The starting design is a nanobody that sits against a largely helical surface of its target, holo-ACP synthase from Elusimicrobia bacterium UBA7019. All structures and outcomes here come from computation, and none from measurement.

Target: MNIGIDIEEIKRFQKLLKDKNFIELVFSRDEIEYCSSKKKNAVQHFAVRFAGKEAVWKAINKSKKLVITDISFKNSVLGKPEVYIKGKKASYIDISFSHNKTTVVAVAVSSK

Starting design: EVQLVESGGGLVQAGGSLRLSCVASGIFFDDSIMAWYRQPPGNERDWVATIFRQLTKYADSVKGRFTVSRDNAKNTLYLQMNSLEPEDTATYYCWDGESDIWGQGTLVTVSS

The two are predicted to dock like this:
Amino acid sequence: MNIGIDIEEIKRFQKLLKDKNFIELVFSRDEIEYCSSKKKNAVQHFAVRFAGKEAVWKAINKSKKLVITDISFKNSVLGKPEVYIKGKKASYIDISFSHNKTTVVAVAVSSK
Amino acid sequence: EVQLVESGGGLVQAGGSLRLSCVASGIFFDDSIMAWYRQPPGNERDWVATIFRQLTKYADSVKGRFTVSRDNAKNTLYLQMNSLEPEDTATYYCWDGESDIWGQGTLVTVSS
């Protein structure tokens, strides 16, 4: 069992998201569409997904073959984030997101 | 405080090569999101390349000719520029996405 954690300040992403090249470097097209649809809450949704990608990467990236853009998230019908690796659902990874007004955190646990 | 110092600019003949360096201080360089931009004379600043860890992204106009890289032991970002063209003439800036700080720039002039 492997664990990864990442914490991020939301205001960090207020600056970074002004650069669309950073957005496109890190986030999938589907993630960009989803997060942008949140309008004034978009920055928080980007920030928590970045923290999630970092947490998953820390938990499972033993060989350096995985890059952060290989990791993405989709919400289930019940609103739970589910992890995708290179477009394929990774049921062996559980992810949890949390936030307050200034900070997001993500925890990833892998059974592999 | 964060400081970025570019060097390596100069006059070069078309078809030639230059390597630019950007030495960073005051940041945690290993996890920084960094980029190269350039400002042609009388024009706006254009994005050239972004790097985060092993991920790189390039503007279409420089793909295949420019390579961005980093040396974490030296806190240095590099831009290797090959097959230079007169259109590459610009002041080149490095940018740290974490602090939103720019270097002072280094001038590259490509003569035909």
């Amino acid at each position: 069992m492997n664990i990864g954690i990442d914490i991020e300040e939301i205001k960090r992403f207020q600056k970074l998201l002004k650069d669309k090249n950073f957005i496109e470097l890190v986030f999938s097209r589907d993630e960009i569409e989803y997060c942008s649809s949140k309008k004034k809450n978009a920055v928080q949704h980007f920030a928590v997904r970045f923290a999630g990608k970092e947490a998953v990467w820390k938990a499972i990236n033993k060989s350096k073959k995985l890059v952060i853009t290989d990791i993405s998230f989709k919400n289930s019908v019940l609103g739970k984030p589910e992890v995708y690796i290179k477009g394929k659902k990774a049921s062996y990874i559980d992810i949890s997101f949390s936030h307050n007004k200034t900070t997001v955190v993500a925890v990833a646990v892998s059974s592999k | 405080e964060v400081q970025l110092v570019e060097s390596g600019g100069g006059l070069v003949q078309a078809g030639g090569s230059l390597r630019l360096s950007c030495v960073a201080s005051g940041i945690f360089f290993d996890d920084s999101i960094m980029a190269w931009y350039r400002q042609p004379p009388g024009n706006e600043r254009d994005w050239v390349a972004t790097i985060f860890r092993q991920l790189t992204k390039y503007a279409d106009s420089v793909k295949g000719r420019f390579t961005v890289s980093r040396d974490n032991a030296k806190n240095t970002l590099y831009l290797q520029m090959n097959s230079l063209e007169p259109e590459d003439t610009a002041t080149y800036y490095c940018w740290d996405g974490e602090s939103d700080i720019w270097g002072q720039g280094t001038l590259v002039t490509v003569s035909s």

Residues are numbered sequentially along each chain, not by an antibody scheme. CDR2 supplies much of the interface, lying against target L25, F50 and V67 and pairing charges with E24 and E54. CDR1 rests on target L16 and F22, CDR3 reaches target R12, and framework residues Y37 and W47 meet target D19 and N21. This is our first reference, meaning the best design so far, on which each new design is built.

Binder D100, in CDR3, only grazes target K15. What does D100S do?

Prediction: The mutation is predicted to be neutral, so the reference stays. Serine is just as marginal a neighbour of K15, suggesting that the charge contributes little here.

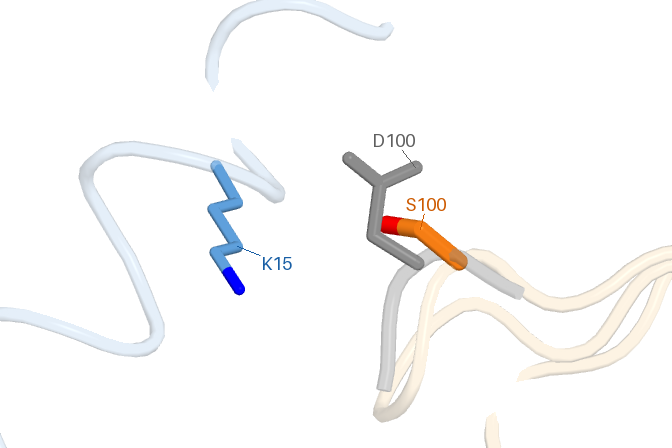
D100S beside target K15, with the old side chain in gray, the new one in orange and the target in blue. The close-ups each come from a single predicted structure, whose polar contacts are dashed; only those that persist from model to model count as bonds in the text.

Binder I33 rests on target L16 and F22, while binder R53 forms a salt bridge with target E54. What if I33Q and R53L come together?

Prediction: A large predicted loss, and no reliable placement on the target. A polar amide on a greasy patch and a missing charge pair could each hurt, but this design cannot separate them.

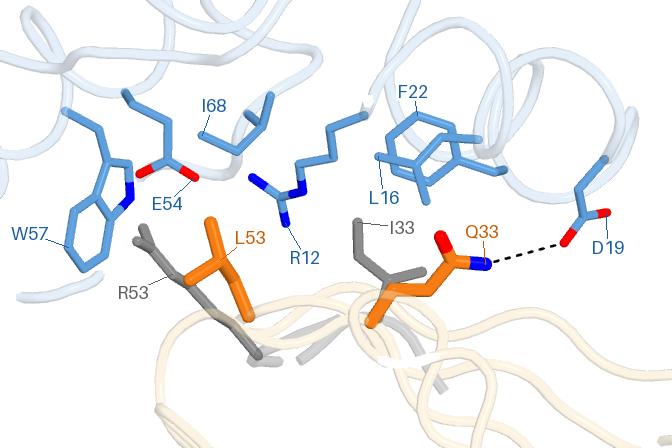
I33Q and R53L, with target residues including L16, F22 and E54.

Binder L55 lies against target L25 and V67, and its neighbour T56 just brushes L25. How does L55Y with T56F fare?

Prediction: The design is expected to bind about as well as the reference and is not kept. The pose shifts: Y55 meets target L25 and I68 and hydrogen-bonds to E54, while F56 stays peripheral. Binder F52 gains target R12 and F22, and binder R53 pairs with target D6, yet these additions bring no net benefit.

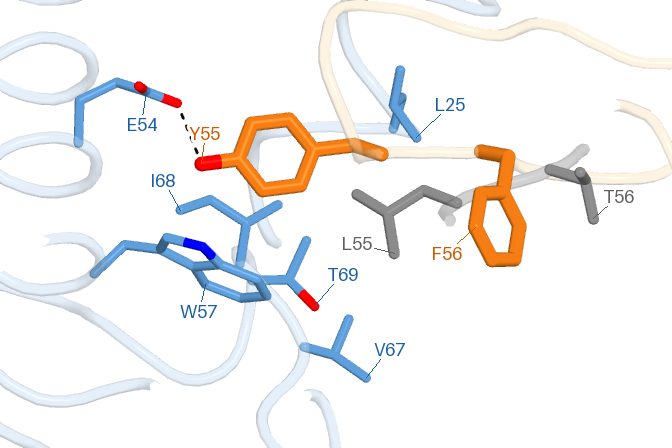
L55Y and T56F, with target L25, E54, W57 and I68 among the residues shown.

Would a subtler mutation, L55I, suit that same spot against target L25 and V67?

Prediction: This design is expected to be a weaker binder. Isoleucine keeps both partners and adds target T69, so the contacts do not explain the loss. Branching nearer the backbone may fit less comfortably.

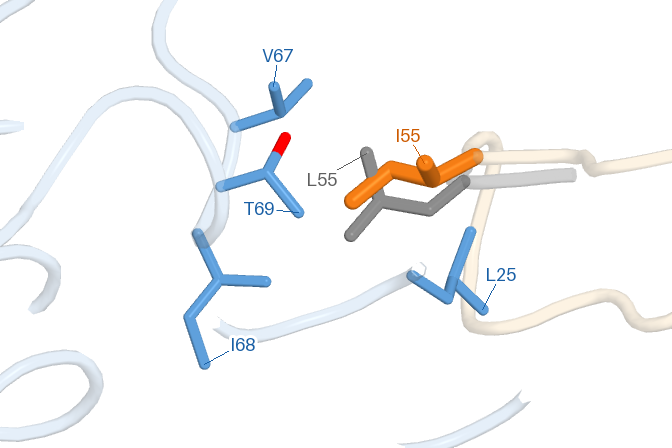
L55I beside target L25, V67, I68 and T69.

Binder F52 leans on target F50. What happens with F52M?

Prediction: The mutation is predicted to be deleterious, and the binder's position becomes uncertain. Methionine is also hydrophobic, so the size and rigidity of the ring are probably what matter.

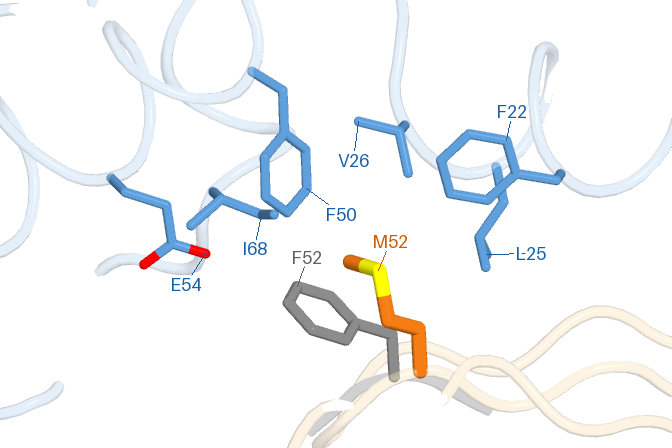
F52M amid target residues including F22, L25 and F50.

Return to binder L55, on target L25 and V67. What does a charge do there, in L55E?

Prediction: A predicted loss. Glutamate keeps V67 but lets go of L25, and a carboxylate is probably costly on this nonpolar surface. New contacts, from binder R53 to target W57 and binder D100 to target K15, apparently do not compensate.

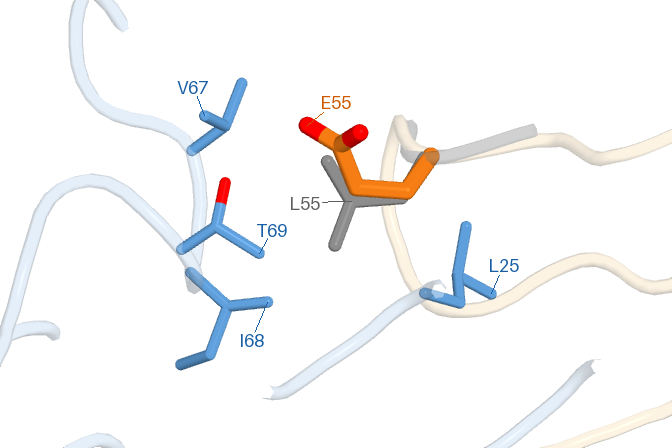
L55E with target L25, V67, I68 and T69.

Binder S99, in CDR3, makes only glancing contact with target K15. Does S99A matter?

Prediction: No real change is expected, and serine stays. Alanine has no lasting partner, and although binder D100 settles against K15, position 99 seems peripheral.

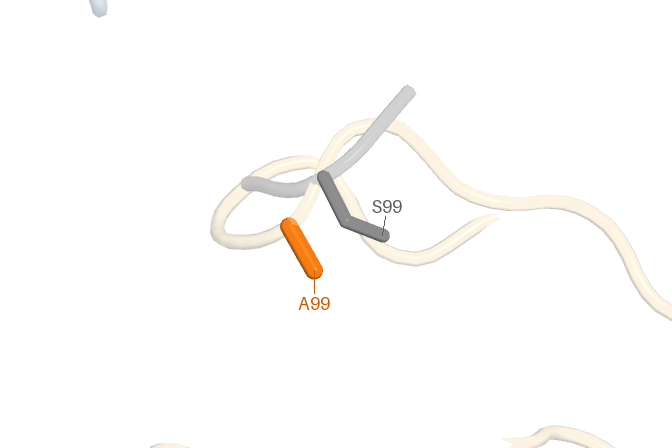
S99A, with no target residue near enough to draw.

What about R53T, which replaces the binder's salt-bridge partner for target E54 and changes nothing else?

Prediction: We expect a weaker binder. Threonine makes no stable contact with the target, probably because it lacks the reach and positive charge of arginine.

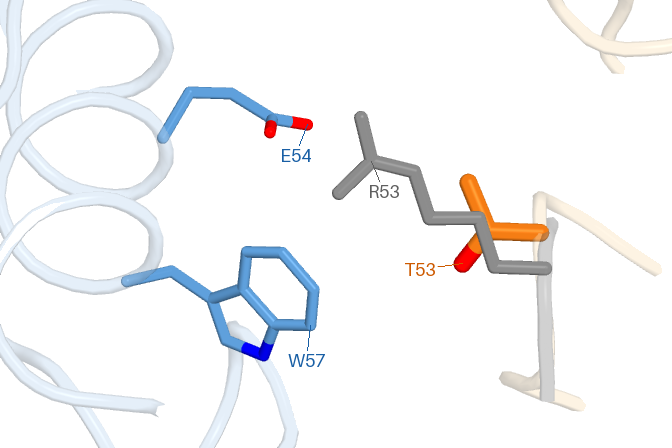
R53T near target E54 and W57.

Binder I33 sits in CDR1 against target L16 and F22. What follows from trimming one carbon with I33V?

Prediction: The mutation is predicted to be beneficial, and this design becomes the reference. Valine touches the same residues, so the contacts offer no clear explanation. A smaller hydrophobic group may let the binder seat more comfortably.

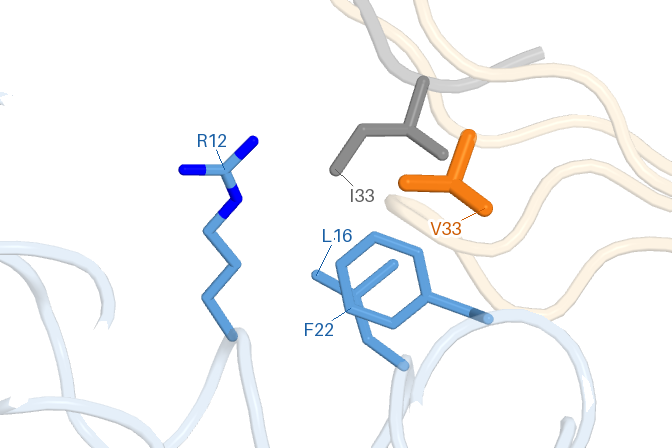
I33V with target R12, L16 and F22.

With V33 in place, binder L55 lies on target L25 and T69. How does L55N compare?

Prediction: It is predicted to be deleterious. Asparagine retains only L25, and its small polar amide probably covers this surface less well than leucine.

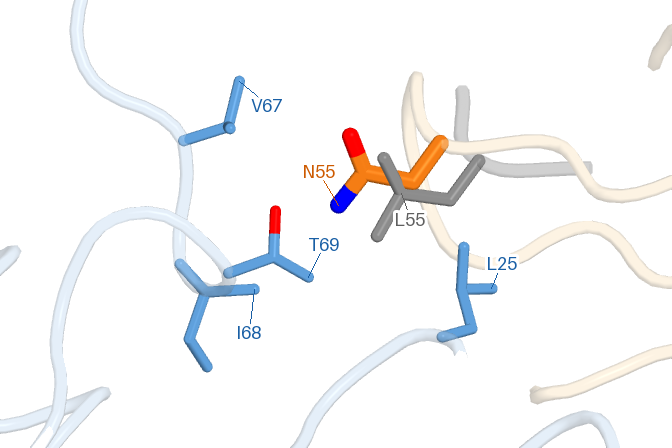
L55N next to target L25, V67, I68 and T69.

In the reference, binder T50 in CDR2 hydrogen-bonds to target D19 and touches F22. What should we expect from T50A?

Prediction: A much weaker binder is expected. Alanine loses both contacts and touches target N21 instead. Binder D31 also loses a salt bridge to target R12, and binder R53 comes near the like-charged target K58. Threonine's hydroxyl and methyl groups may help align the whole interface.

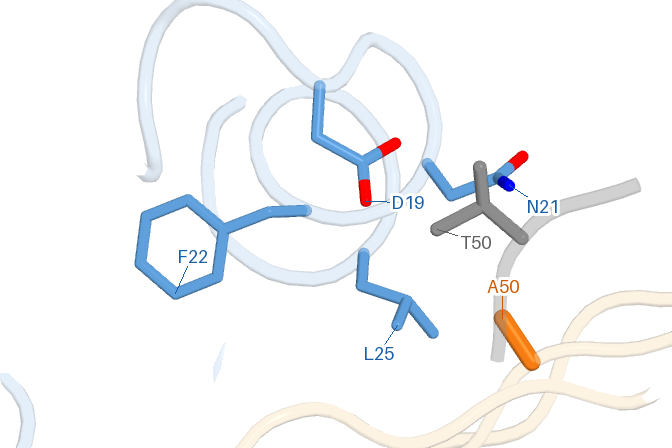
T50A among target D19, N21, F22 and L25.

And if that threonine, beside target D19 and F22, grows instead through T50R?

Prediction: The predicted loss is large, and no dependable pose emerges. Arginine could in principle pair with D19, but it is probably too bulky for this space.

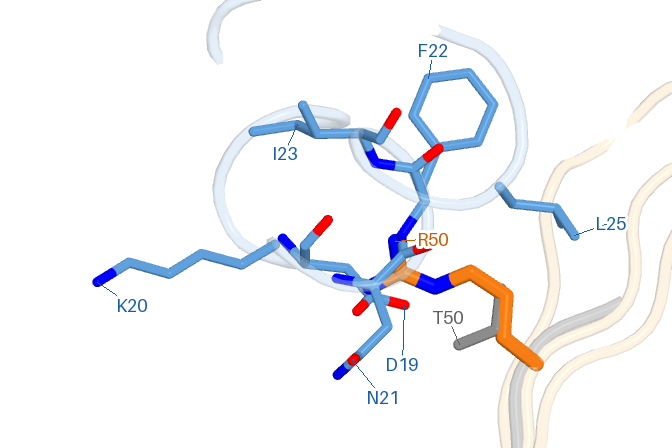
T50R laid onto the earlier design's pose, near target D19, N21, F22 and L25.

What does L55H do in place of the binder leucine that touches target L25 and T69?

Prediction: A predicted gain, so H55 joins V33 in the reference. Histidine nestles against target L25, W57 and I68 and hydrogen-bonds to E54. Binder R53 gains salt bridges to target D6 and E8, and binder F52 reaches target R12, although binder K57 loses its bridge to target E24. A compact polar ring seems to suit this boundary between greasy and acidic surface. Tyrosine makes similar contacts without a gain, but it comes with T56F and without V33, so the comparison is imperfect.

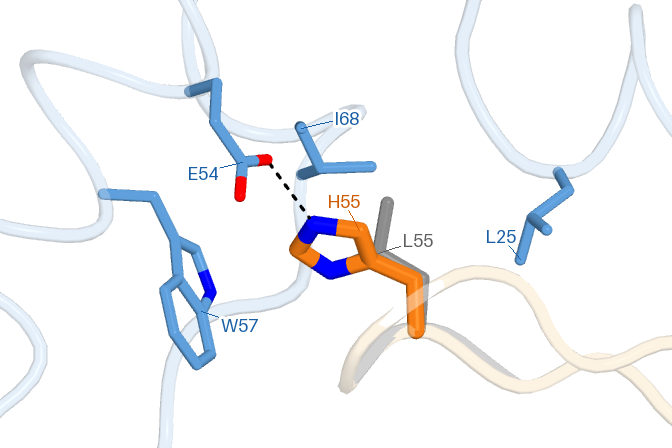
L55H, with the old binder laid onto the new pose, beside target L25, E54, W57 and I68.

Binder K57 now rests on target E24 and L25, while binder G97 in CDR3 scarcely reaches target K15. What comes of K57R with G97V?

Prediction: This design is expected to be a stronger binder, and both mutations enter the reference. R57 keeps the packing, restores the salt bridge to E24 and hydrogen-bonds to target N21. V97 adds contact with target L16 and D19. The broader charged group, the added nonpolar bulk or both could be responsible.

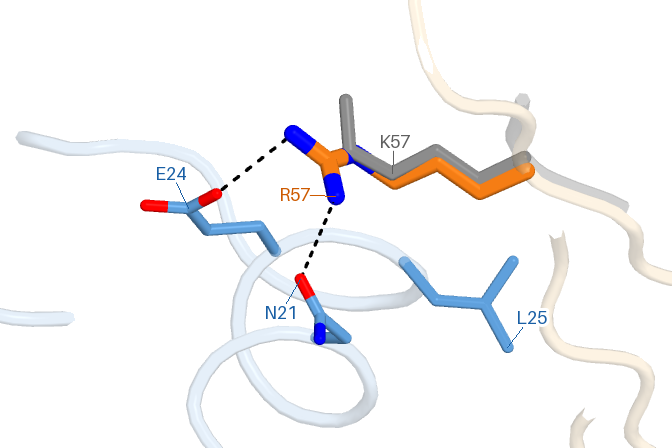
K57R with target N21, E24 and L25.

Binder T56 still only skims target L25. Does T56N make a difference?

Prediction: It is predicted to be neutral and is not carried forward. Asparagine likewise hardly engages L25. Binder D100 gains a salt bridge to target K15 while binder R57 loses its hydrogen bond to target N21, changes that may cancel.

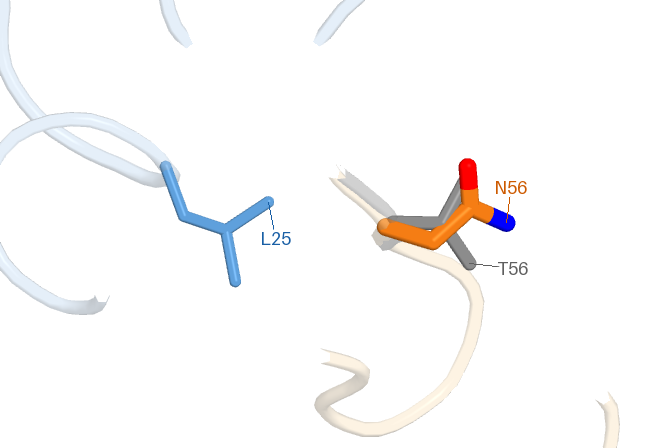
T56N beside target L25.

Binder R57 lies along target E24 and L25, pairing with E24 and hydrogen-bonding to N21. How does R57W fare?

Prediction: The result is a predicted loss. Tryptophan meets target L25, V26 and I68 and hydrogen-bonds to the L25 backbone, but gives up E24 and N21. Nearby contacts rearrange, with binder Y37 losing its bond to N21 and binder H55 leaving L25. The new packing apparently cannot replace the polar network.

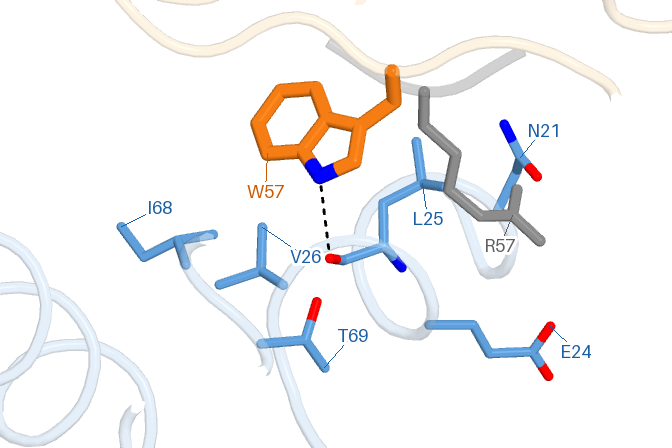
R57W amid target residues including N21, E24, L25, V26 and I68.

Binder E98 pairs with target R12 and touches L16, while binder D100 sits at the edge of target K15. What if the acids trade lengths, in E98D with D100E?

Prediction: The pair is predicted to be neutral, leaving the reference unchanged. D98 keeps the R12 bridge and trades L16 for a backbone hydrogen bond to K15, which E100 now leans on. Binder R57 loses its bond to target N21, and binder W95 leaves target D19. Gains and losses seem to balance.

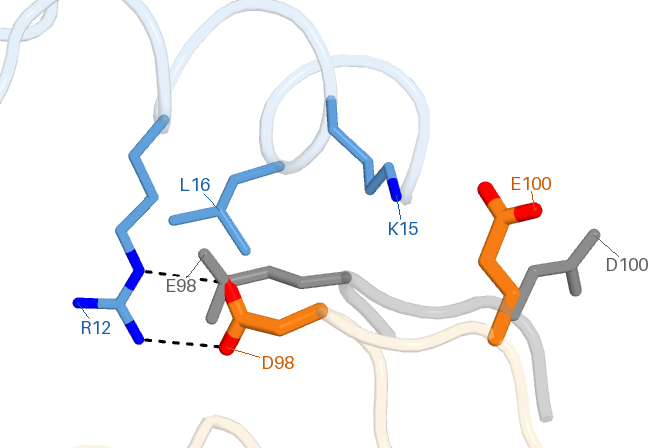
E98D and D100E with target R12, K15 and L16.

The best design overall carries I33V, L55H, K57R and G97V, and is expected to be a much stronger binder than the start, with a confidently modelled interface.

Final design: EVQLVESGGGLVQAGGSLRLSCVASGIFFDDSVMAWYRQPPGNERDWVATIFRQHTRYADSVKGRFTVSRDNAKNTLYLQMNSLEPEDTATYYCWDVESDIWGQGTLVTVSS

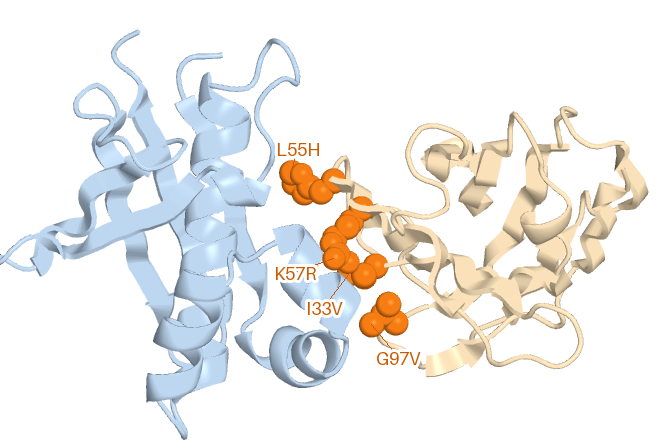
The whole final complex, with the target in pale blue, the binder in pale orange and the side chains that differ from the start as orange spheres.

What, then, does this target want? The predictions favor closely fitted hydrophobic groups on its nonpolar surface: binder V33 on target L16 and F22, and the aromatic binder F52 on target F22 and F50. Where greasy and acidic surfaces meet, they favor compact side chains that both pack and hydrogen-bond, namely binder T50 near target D19 and binder H55 between target L25, W57, I68 and E54.

Around this core, they favor complementary charges: binder R53 facing target D6, E8 and E54, binder R57 facing target E24, and acids at binder positions 31 and 98 facing target R12. The benefit of binder R57 is seen only together with V97, which covers target L16 and D19. Binder positions 56, 99 and 100 tolerate the mutations tried.

On the binder, the predictions argue against alanine or arginine at 50, methionine at 52, a short uncharged residue at 53, isoleucine, glutamate or asparagine at 55, and tryptophan at 57. Extra contact alone is no guarantee of a predicted gain, so match each side chain's size and polarity to the patch it faces.